Refining a nanobody against a Fibrobacter anti-sigma factor

A glutamate stands on a helix of the target, next to an aspartate and one turn from an isoleucine, putting negative charge right beside a greasy surface. The target is an anti-sigma regulatory factor (a Ser/Thr protein kinase) from an unclassified Fibrobacter, possibly just one domain of it, and the binder is a nanobody. All structures and outcomes here are computed, and none is measured.

Target sequence: MASEKKTFPVQKESLSDVQEFVSLWAKNNDIGMKISTKLSICADEVVSNVVFYSGATELEITCSKENGMVTMSLRDNGKAFNPLTEVKEPDTTASAEEREIGGLGIFMVKKMMNSVSYERVQESNVLTMTIAI

Starting nanobody: QVQLQESGGGLVQAGGSLRLSCAVSGSVLYILSMDWYRQAPGKQRELVASLIPFVGTNYADSVKGRFTITRDNAKNTVYLQMNSLKPEDTAVYYCHAYLRVRGSGLPAQNYWGQGTQVTVSS

Predicted complex (target, then binder):
Amino acid sequence: MASEKKTFPVQKESLSDVQEFVSLWAKNNDIGMKISTKLSICADEVVSNVVFYSGATELEITCSKENGMVTMSLRDNGKAFNPLTEVKEPDTTASAEEREIGGLGIFMVKKMMNSVSYERVQESNVLTMTIAI
Amino acid sequence: QVQLQESGGGLVQAGGSLRLSCAVSGSVLYILSMDWYRQAPGKQRELVASLIPFVGTNYADSVKGRFTITRDNAKNTVYLQMNSLKPEDTAVYYCHAYLRVRGSGLPAQNYWGQGTQVTVSS
């Protein structure tokens, strides 16, 4: 079982540090390029929402691999916010002037991952994503 | 600075084909959507084709079966293959992308190309 976690301050500069952490973990655990790319994009979308919109001060990312499944969890200490229910899914068929693009990131996360779940635990938001390798 | 550059427009007879290209230049981190829009004189701009990486493609009903959007992942380039062209396809075609820029400190933003004219003669 290969599991690593790292805590980051919630700030713009942490976005590249998160990408480096996820990329290095994936490399060290023999995750192929296709899955590694999905992990990187999903991590950036979730972390950027925390950085730009949440009011959190700290975030933690946990990556683990077990039984052919990768689990990536993000925990932040911001106010309760479930992006899976509180962000409207975009209408990808609408014109640019009418299309709601703001939910496209989380929509893409839901499509790229095998599962995405949310939990409010001990004053923290925990978003957990899984993908089969 | 991210820029979108269209090419491949021109004059073609009805029934003919054209292939539009849109190259996305700059420090792109990842793309959430790449799209083609068109605007004919006196009409509103309309979505023609959309590509959402890892999700799929979607087309306006007026072009389904005739147009195909594809992407070269290595080059951040999107193409619109337009077959069986009709005079009503005459328009300025615009490339659009919703994407994250590496190192910008900004969330994903919308970017537009300058447009390329497609004219289909009868």

That glutamate is the target's E45. Numbering runs sequentially along each chain, without an antibody scheme. Each step makes one swap in the binder and is compared with the parent sequence, the best design up to that point.

Step 1. L32R in CDR1 makes predicted binding much weaker. The leucine rests against the target's L104 and M108, whereas the arginine variant has no reliable placement on the target. A large charged group may be hard to fit in these surroundings.

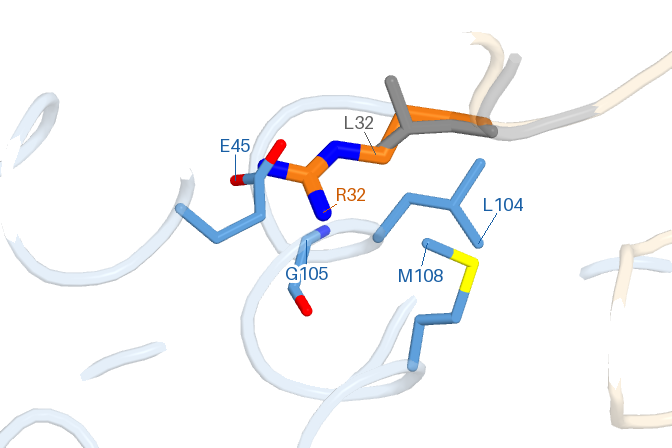
L32R laid onto the parent's pose near target E45, L104 and M108, with the old side chain gray, the new one orange and target residues blue. These views use one predicted model apiece and draw its polar contacts as dashes; a bond that most other predictions lack is treated as absent in the text.

Step 2. With F54W in CDR2, the modelled interaction is essentially unchanged. Phenylalanine lies against the target's K38, I41 and M112. Tryptophan keeps M112 and trades the other two for K111, while binder Y30 reaches target M108. The exchange seems even, and F54 stays.

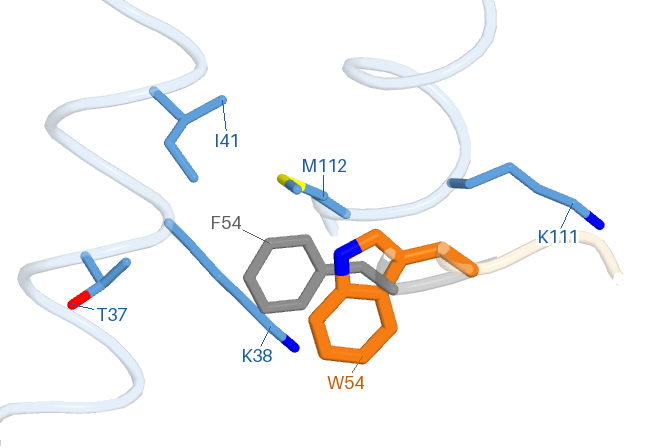
F54W with target K38, I41, K111 and M112.

Step 3. R100H in CDR3 is predicted to impair binding. Arginine forms a salt bridge with the target's D44; histidine, shorter and mostly neutral, hydrogen-bonds to E45 instead. A new hydrogen bond from binder S50 to target R99 apparently cannot make up for the lost charge pair.

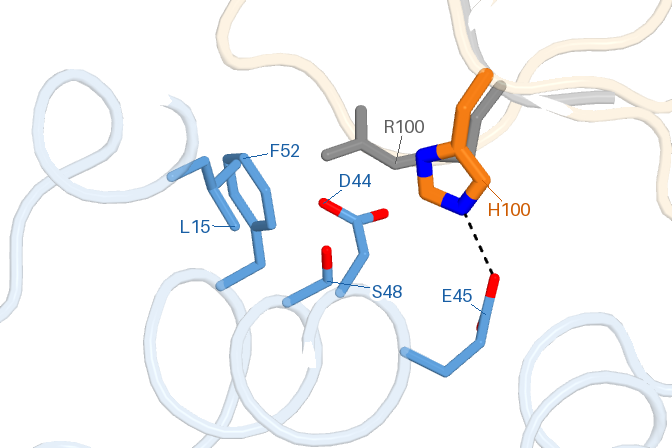
R100H with target D44, E45 and S48.

Step 4. Y30A in CDR1 greatly weakens the modelled interaction. Tyrosine lies across the target's I41, D44 and E45 and hydrogen-bonds to both acids, serving the greasy and polar parts of this helix at once. Alanine has neither ring nor hydroxyl, and no dependable pose emerges.

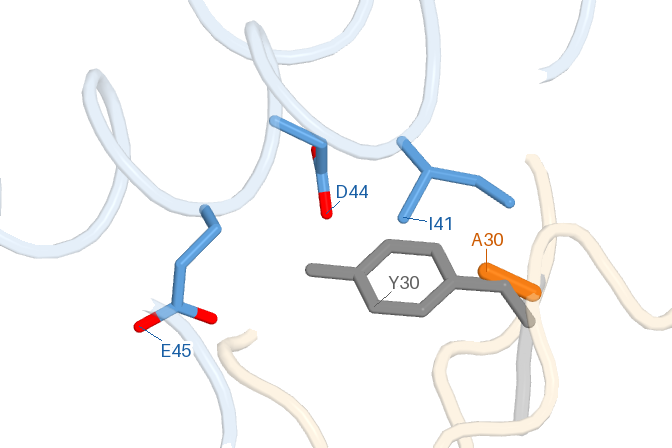
Y30A with target I41, D44 and E45.

Step 5. Y98S in CDR3 is predicted to improve binding. Tyrosine presses against the target's I101 and L104, which serine only grazes. Less contact does not explain a gain, though the ring may have been crowding this spot. Y98S joins the parent sequence.

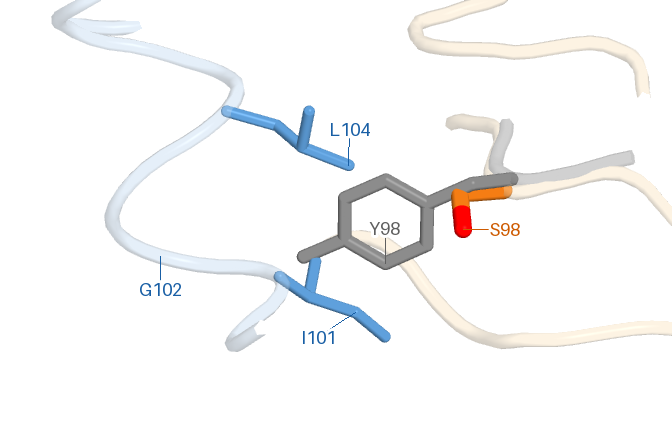
Y98S with target I101, G102 and L104.

Step 6. After L32K, predicted binding is stronger. Lysine keeps leucine's contacts with the target's L104 and M108, leans on E45, and forms salt bridges with E45 and E100. Its carbon stem seems to stand in for leucine while its tip reaches the acids.

The neighbours adjust too. Binder I52 meets target R99, and binder N58 and R100 hydrogen-bond to the target's T92 backbone and S48 respectively. Framework residues Y37 and L47 give up contacts with target T93, S95 and A96. L32K is carried forward.

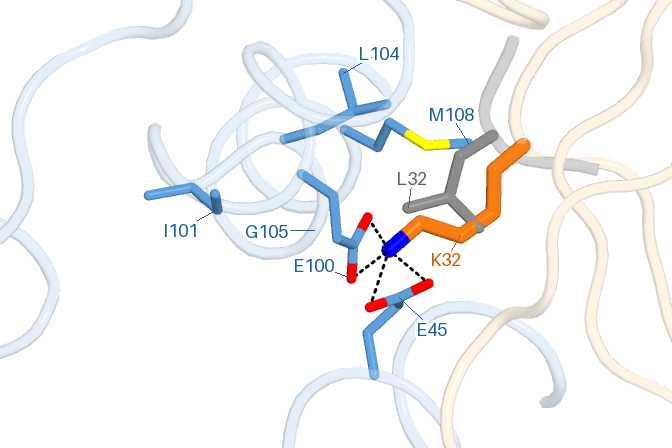
L32K with target E45, E100, L104 and M108.

Step 7. R100G is predicted to impair binding severely. Glycine removes the side chain that pairs with the target's D44 and hydrogen-bonds to S48, and the complex has no trustworthy pose. Together with step 3, this suggests a need for positive charge here, though glycine may also loosen the loop.

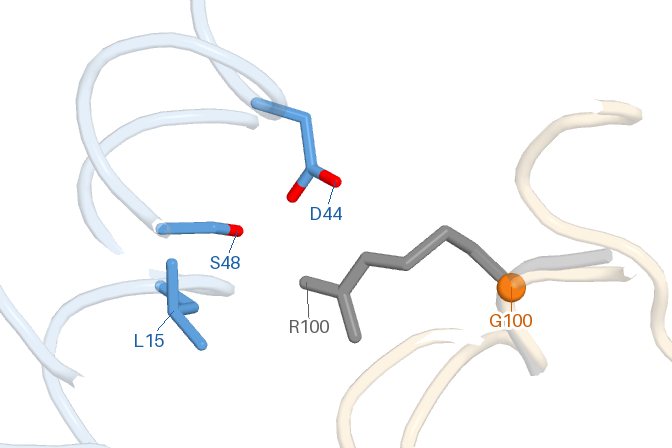
R100G laid onto the parent's pose near target L15, D44 and S48.

Step 8. The modelled interaction gets weaker with V55I in CDR2. In this parent, valine sits against the target's F107; isoleucine touches M108 and K111 as well. The added contact does not account for the loss, although the larger side chain may fit less comfortably.

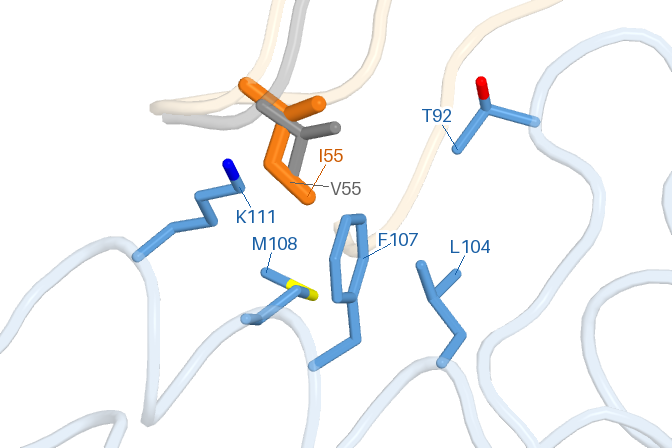
V55I with target F107, M108 and K111.

Step 9. N58D, also in CDR2, gives weaker predicted binding. Asparagine nestles against the target's T92 and T93 and hydrogen-bonds to T92, including its backbone. Aspartate retains a hydrogen bond to T92 but loses the backbone bond and the snug fit, plausibly because it lacks the amide's hydrogen donor.

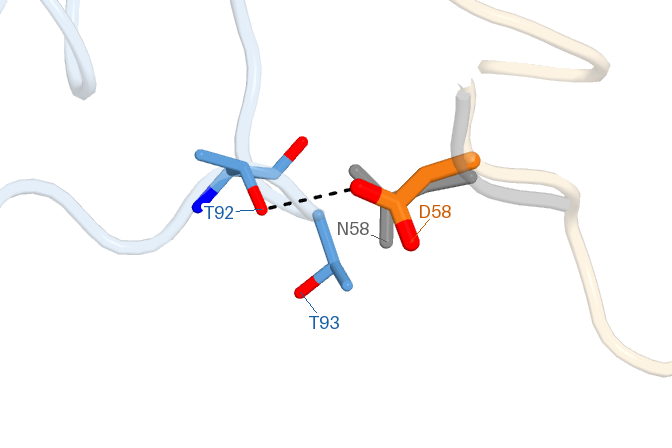
N58D with target T92 and T93.

Step 10. With K32R, the modelled interaction gets weaker. Arginine keeps the salt bridge to the target's E45 and the contacts with L104 and M108, but loses E100, instead touching I101 and hydrogen-bonding to its backbone. Binder Y37 and H96 pick up target A96, while binder I52 leaves target R99.

Lysine's compact tip may be better at reaching both acids. Unlike in step 1, arginine now yields a pose, perhaps because Y98S makes room.

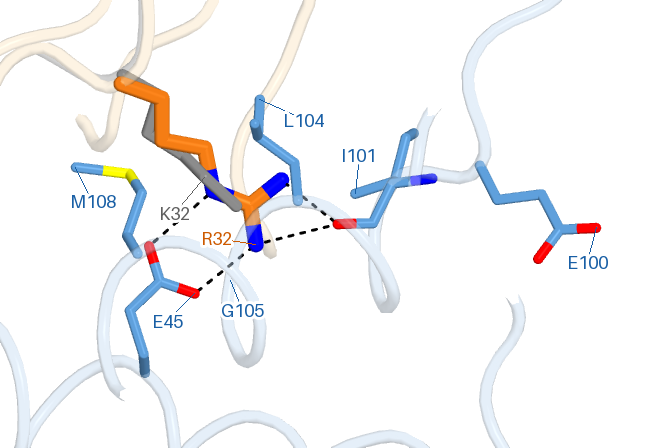
K32R with target E45, E100, I101, L104 and M108.

Step 11. Y30V leaves predicted binding far weaker. As with alanine, no credible pose replaces tyrosine's hold on the target's I41, D44 and E45. A modest hydrophobic side chain seems insufficient, although neither swap separates the role of the ring from that of the hydroxyl.

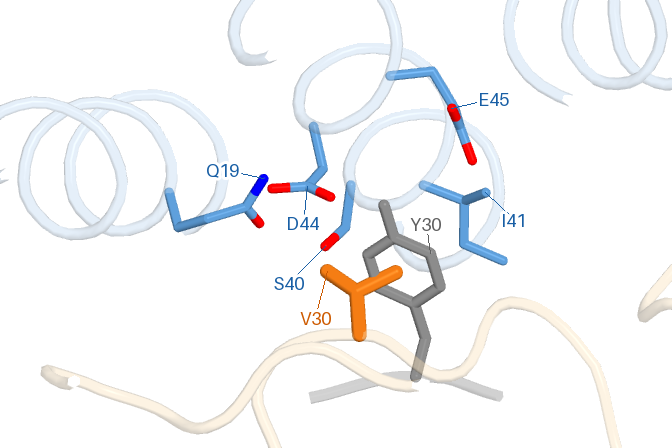
Y30V with target I41, D44 and E45.

Step 12. L106N in CDR3 makes no real difference to predicted binding. Both side chains merely brush the target's F52, which suggests a peripheral position. Binder L29 gains contact with target Q19, and binder R100 loses its hydrogen bond to target S48. The parent sequence keeps L106.

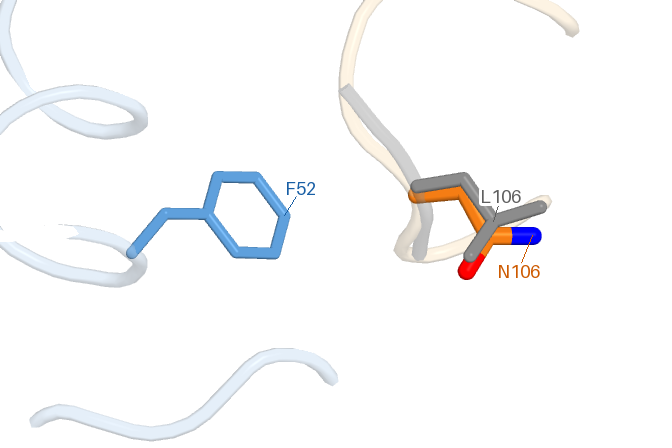
L106N with target F52.

Step 13. The modelled interaction gets stronger with R100K. Lysine makes the same salt bridge to the target's D44 and the same hydrogen bond to S48 as arginine, so the contacts alone do not explain the gain. Its smaller charged tip may simply fit better. K100 enters the parent sequence.

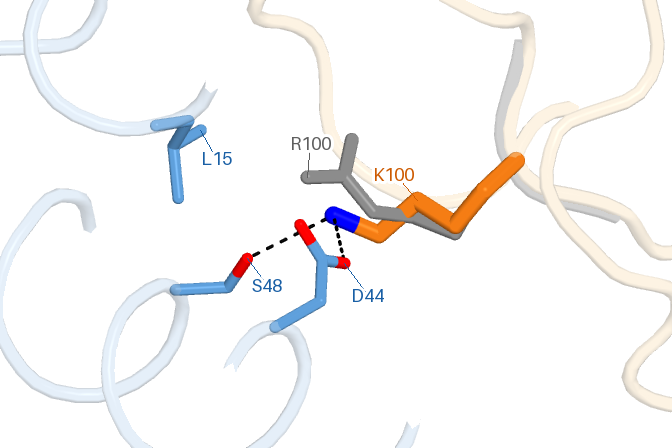
R100K with target L15, D44 and S48.

Step 14. G105N in the binder's CDR3 is predicted to impair binding sharply. Glycine skims the target's K12, L15 and F52, while asparagine settles against K12. Binder K100 moves into closer contact with target D44 but loses its hydrogen bond to S48. The loop may need glycine's small size or its backbone freedom.

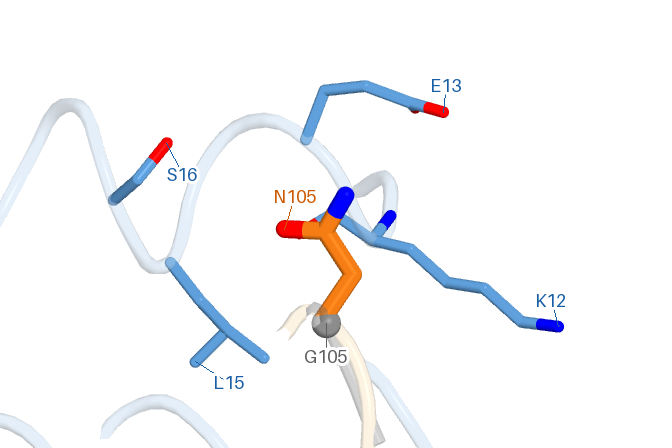
G105N with target K12, L15 and S16.

Step 15. Predicted binding is much weaker after F54S. Serine touches only the target's K111, leaving the K38, I41 and M112 patch, and the pose shifts. Binder Y30 gains target M108, but binder K32 loses its bridge to E100, S33 its hydrogen bond to R99, and V55 its contact with K111. Since tryptophan is tolerated, a large aromatic here probably steadies the whole interface.

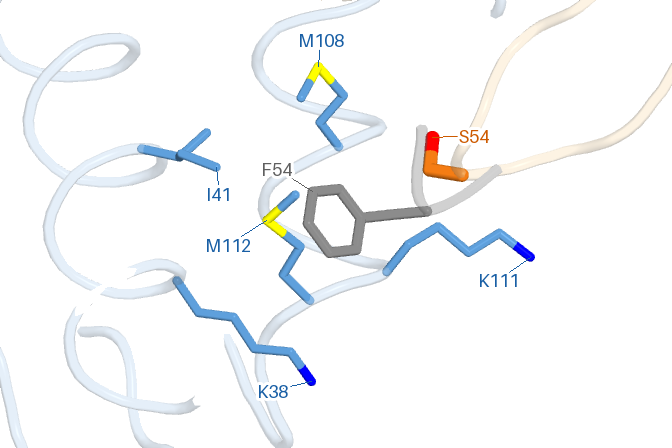
F54S with target K38, I41, K111 and M112.

Step 16. D35R in CDR1 weakens the modelled interaction. Aspartate forms a salt bridge with the target's R99; arginine, now carrying the same charge as that partner, lies against I101 instead. Binder S33 also loses R99, and binder K32 loses target E100 and M108. New contacts from binder L47 to target A94 and from K100 to D44 apparently do not compensate.

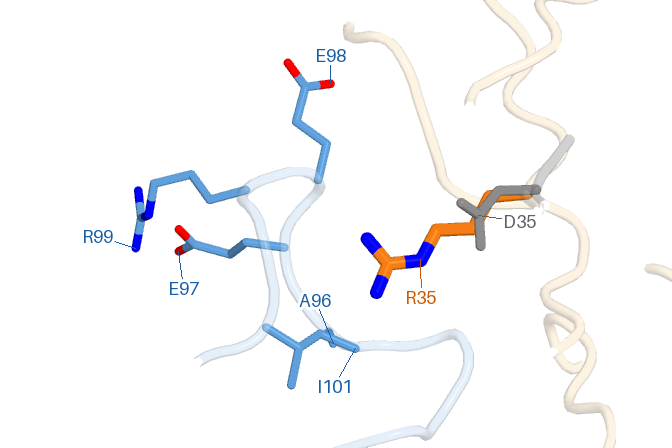
D35R with target A96, R99 and I101.

The best design overall is the one from step 13, carrying L32K+Y98S+R100K. Its predicted binding is much stronger than the starting nanobody's, and its interface is modelled with confidence.

Final nanobody: QVQLQESGGGLVQAGGSLRLSCAVSGSVLYIKSMDWYRQAPGKQRELVASLIPFVGTNYADSVKGRFTITRDNAKNTVYLQMNSLKPEDTAVYYCHASLKVRGSGLPAQNYWGQGTQVTVSS

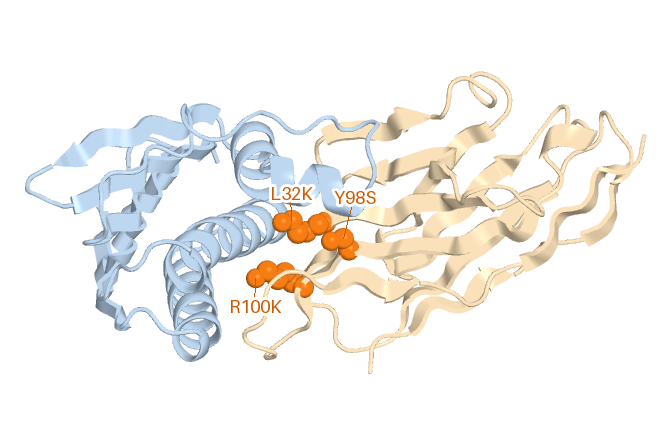
The final complex, with the target pale blue, the binder pale orange and the side chains that differ from the start as orange spheres.

For this target, the predictions favor two aromatic anchors: binder Y30 across the target's I41, D44 and E45, and a large ring at binder position 54 by target M112. They favor lysine over arginine at binder positions 32 and 100, the first spanning target E45 and E100 while resting on L104 and M108, the second meeting D44 and S48. The target's R99 is suited by an acid at binder position 35, supported by S33, S50 and I52, and its T92 by the amide of binder N58.

The predictions also favor keeping binder positions 55, 98 and 105 small, as valine, serine and glycine, while position 106 accepts leucine or asparagine. They argue against shrinking either aromatic anchor, removing the positive charge at 100, reversing the charge at 35, or adding bulk simply to gain contact.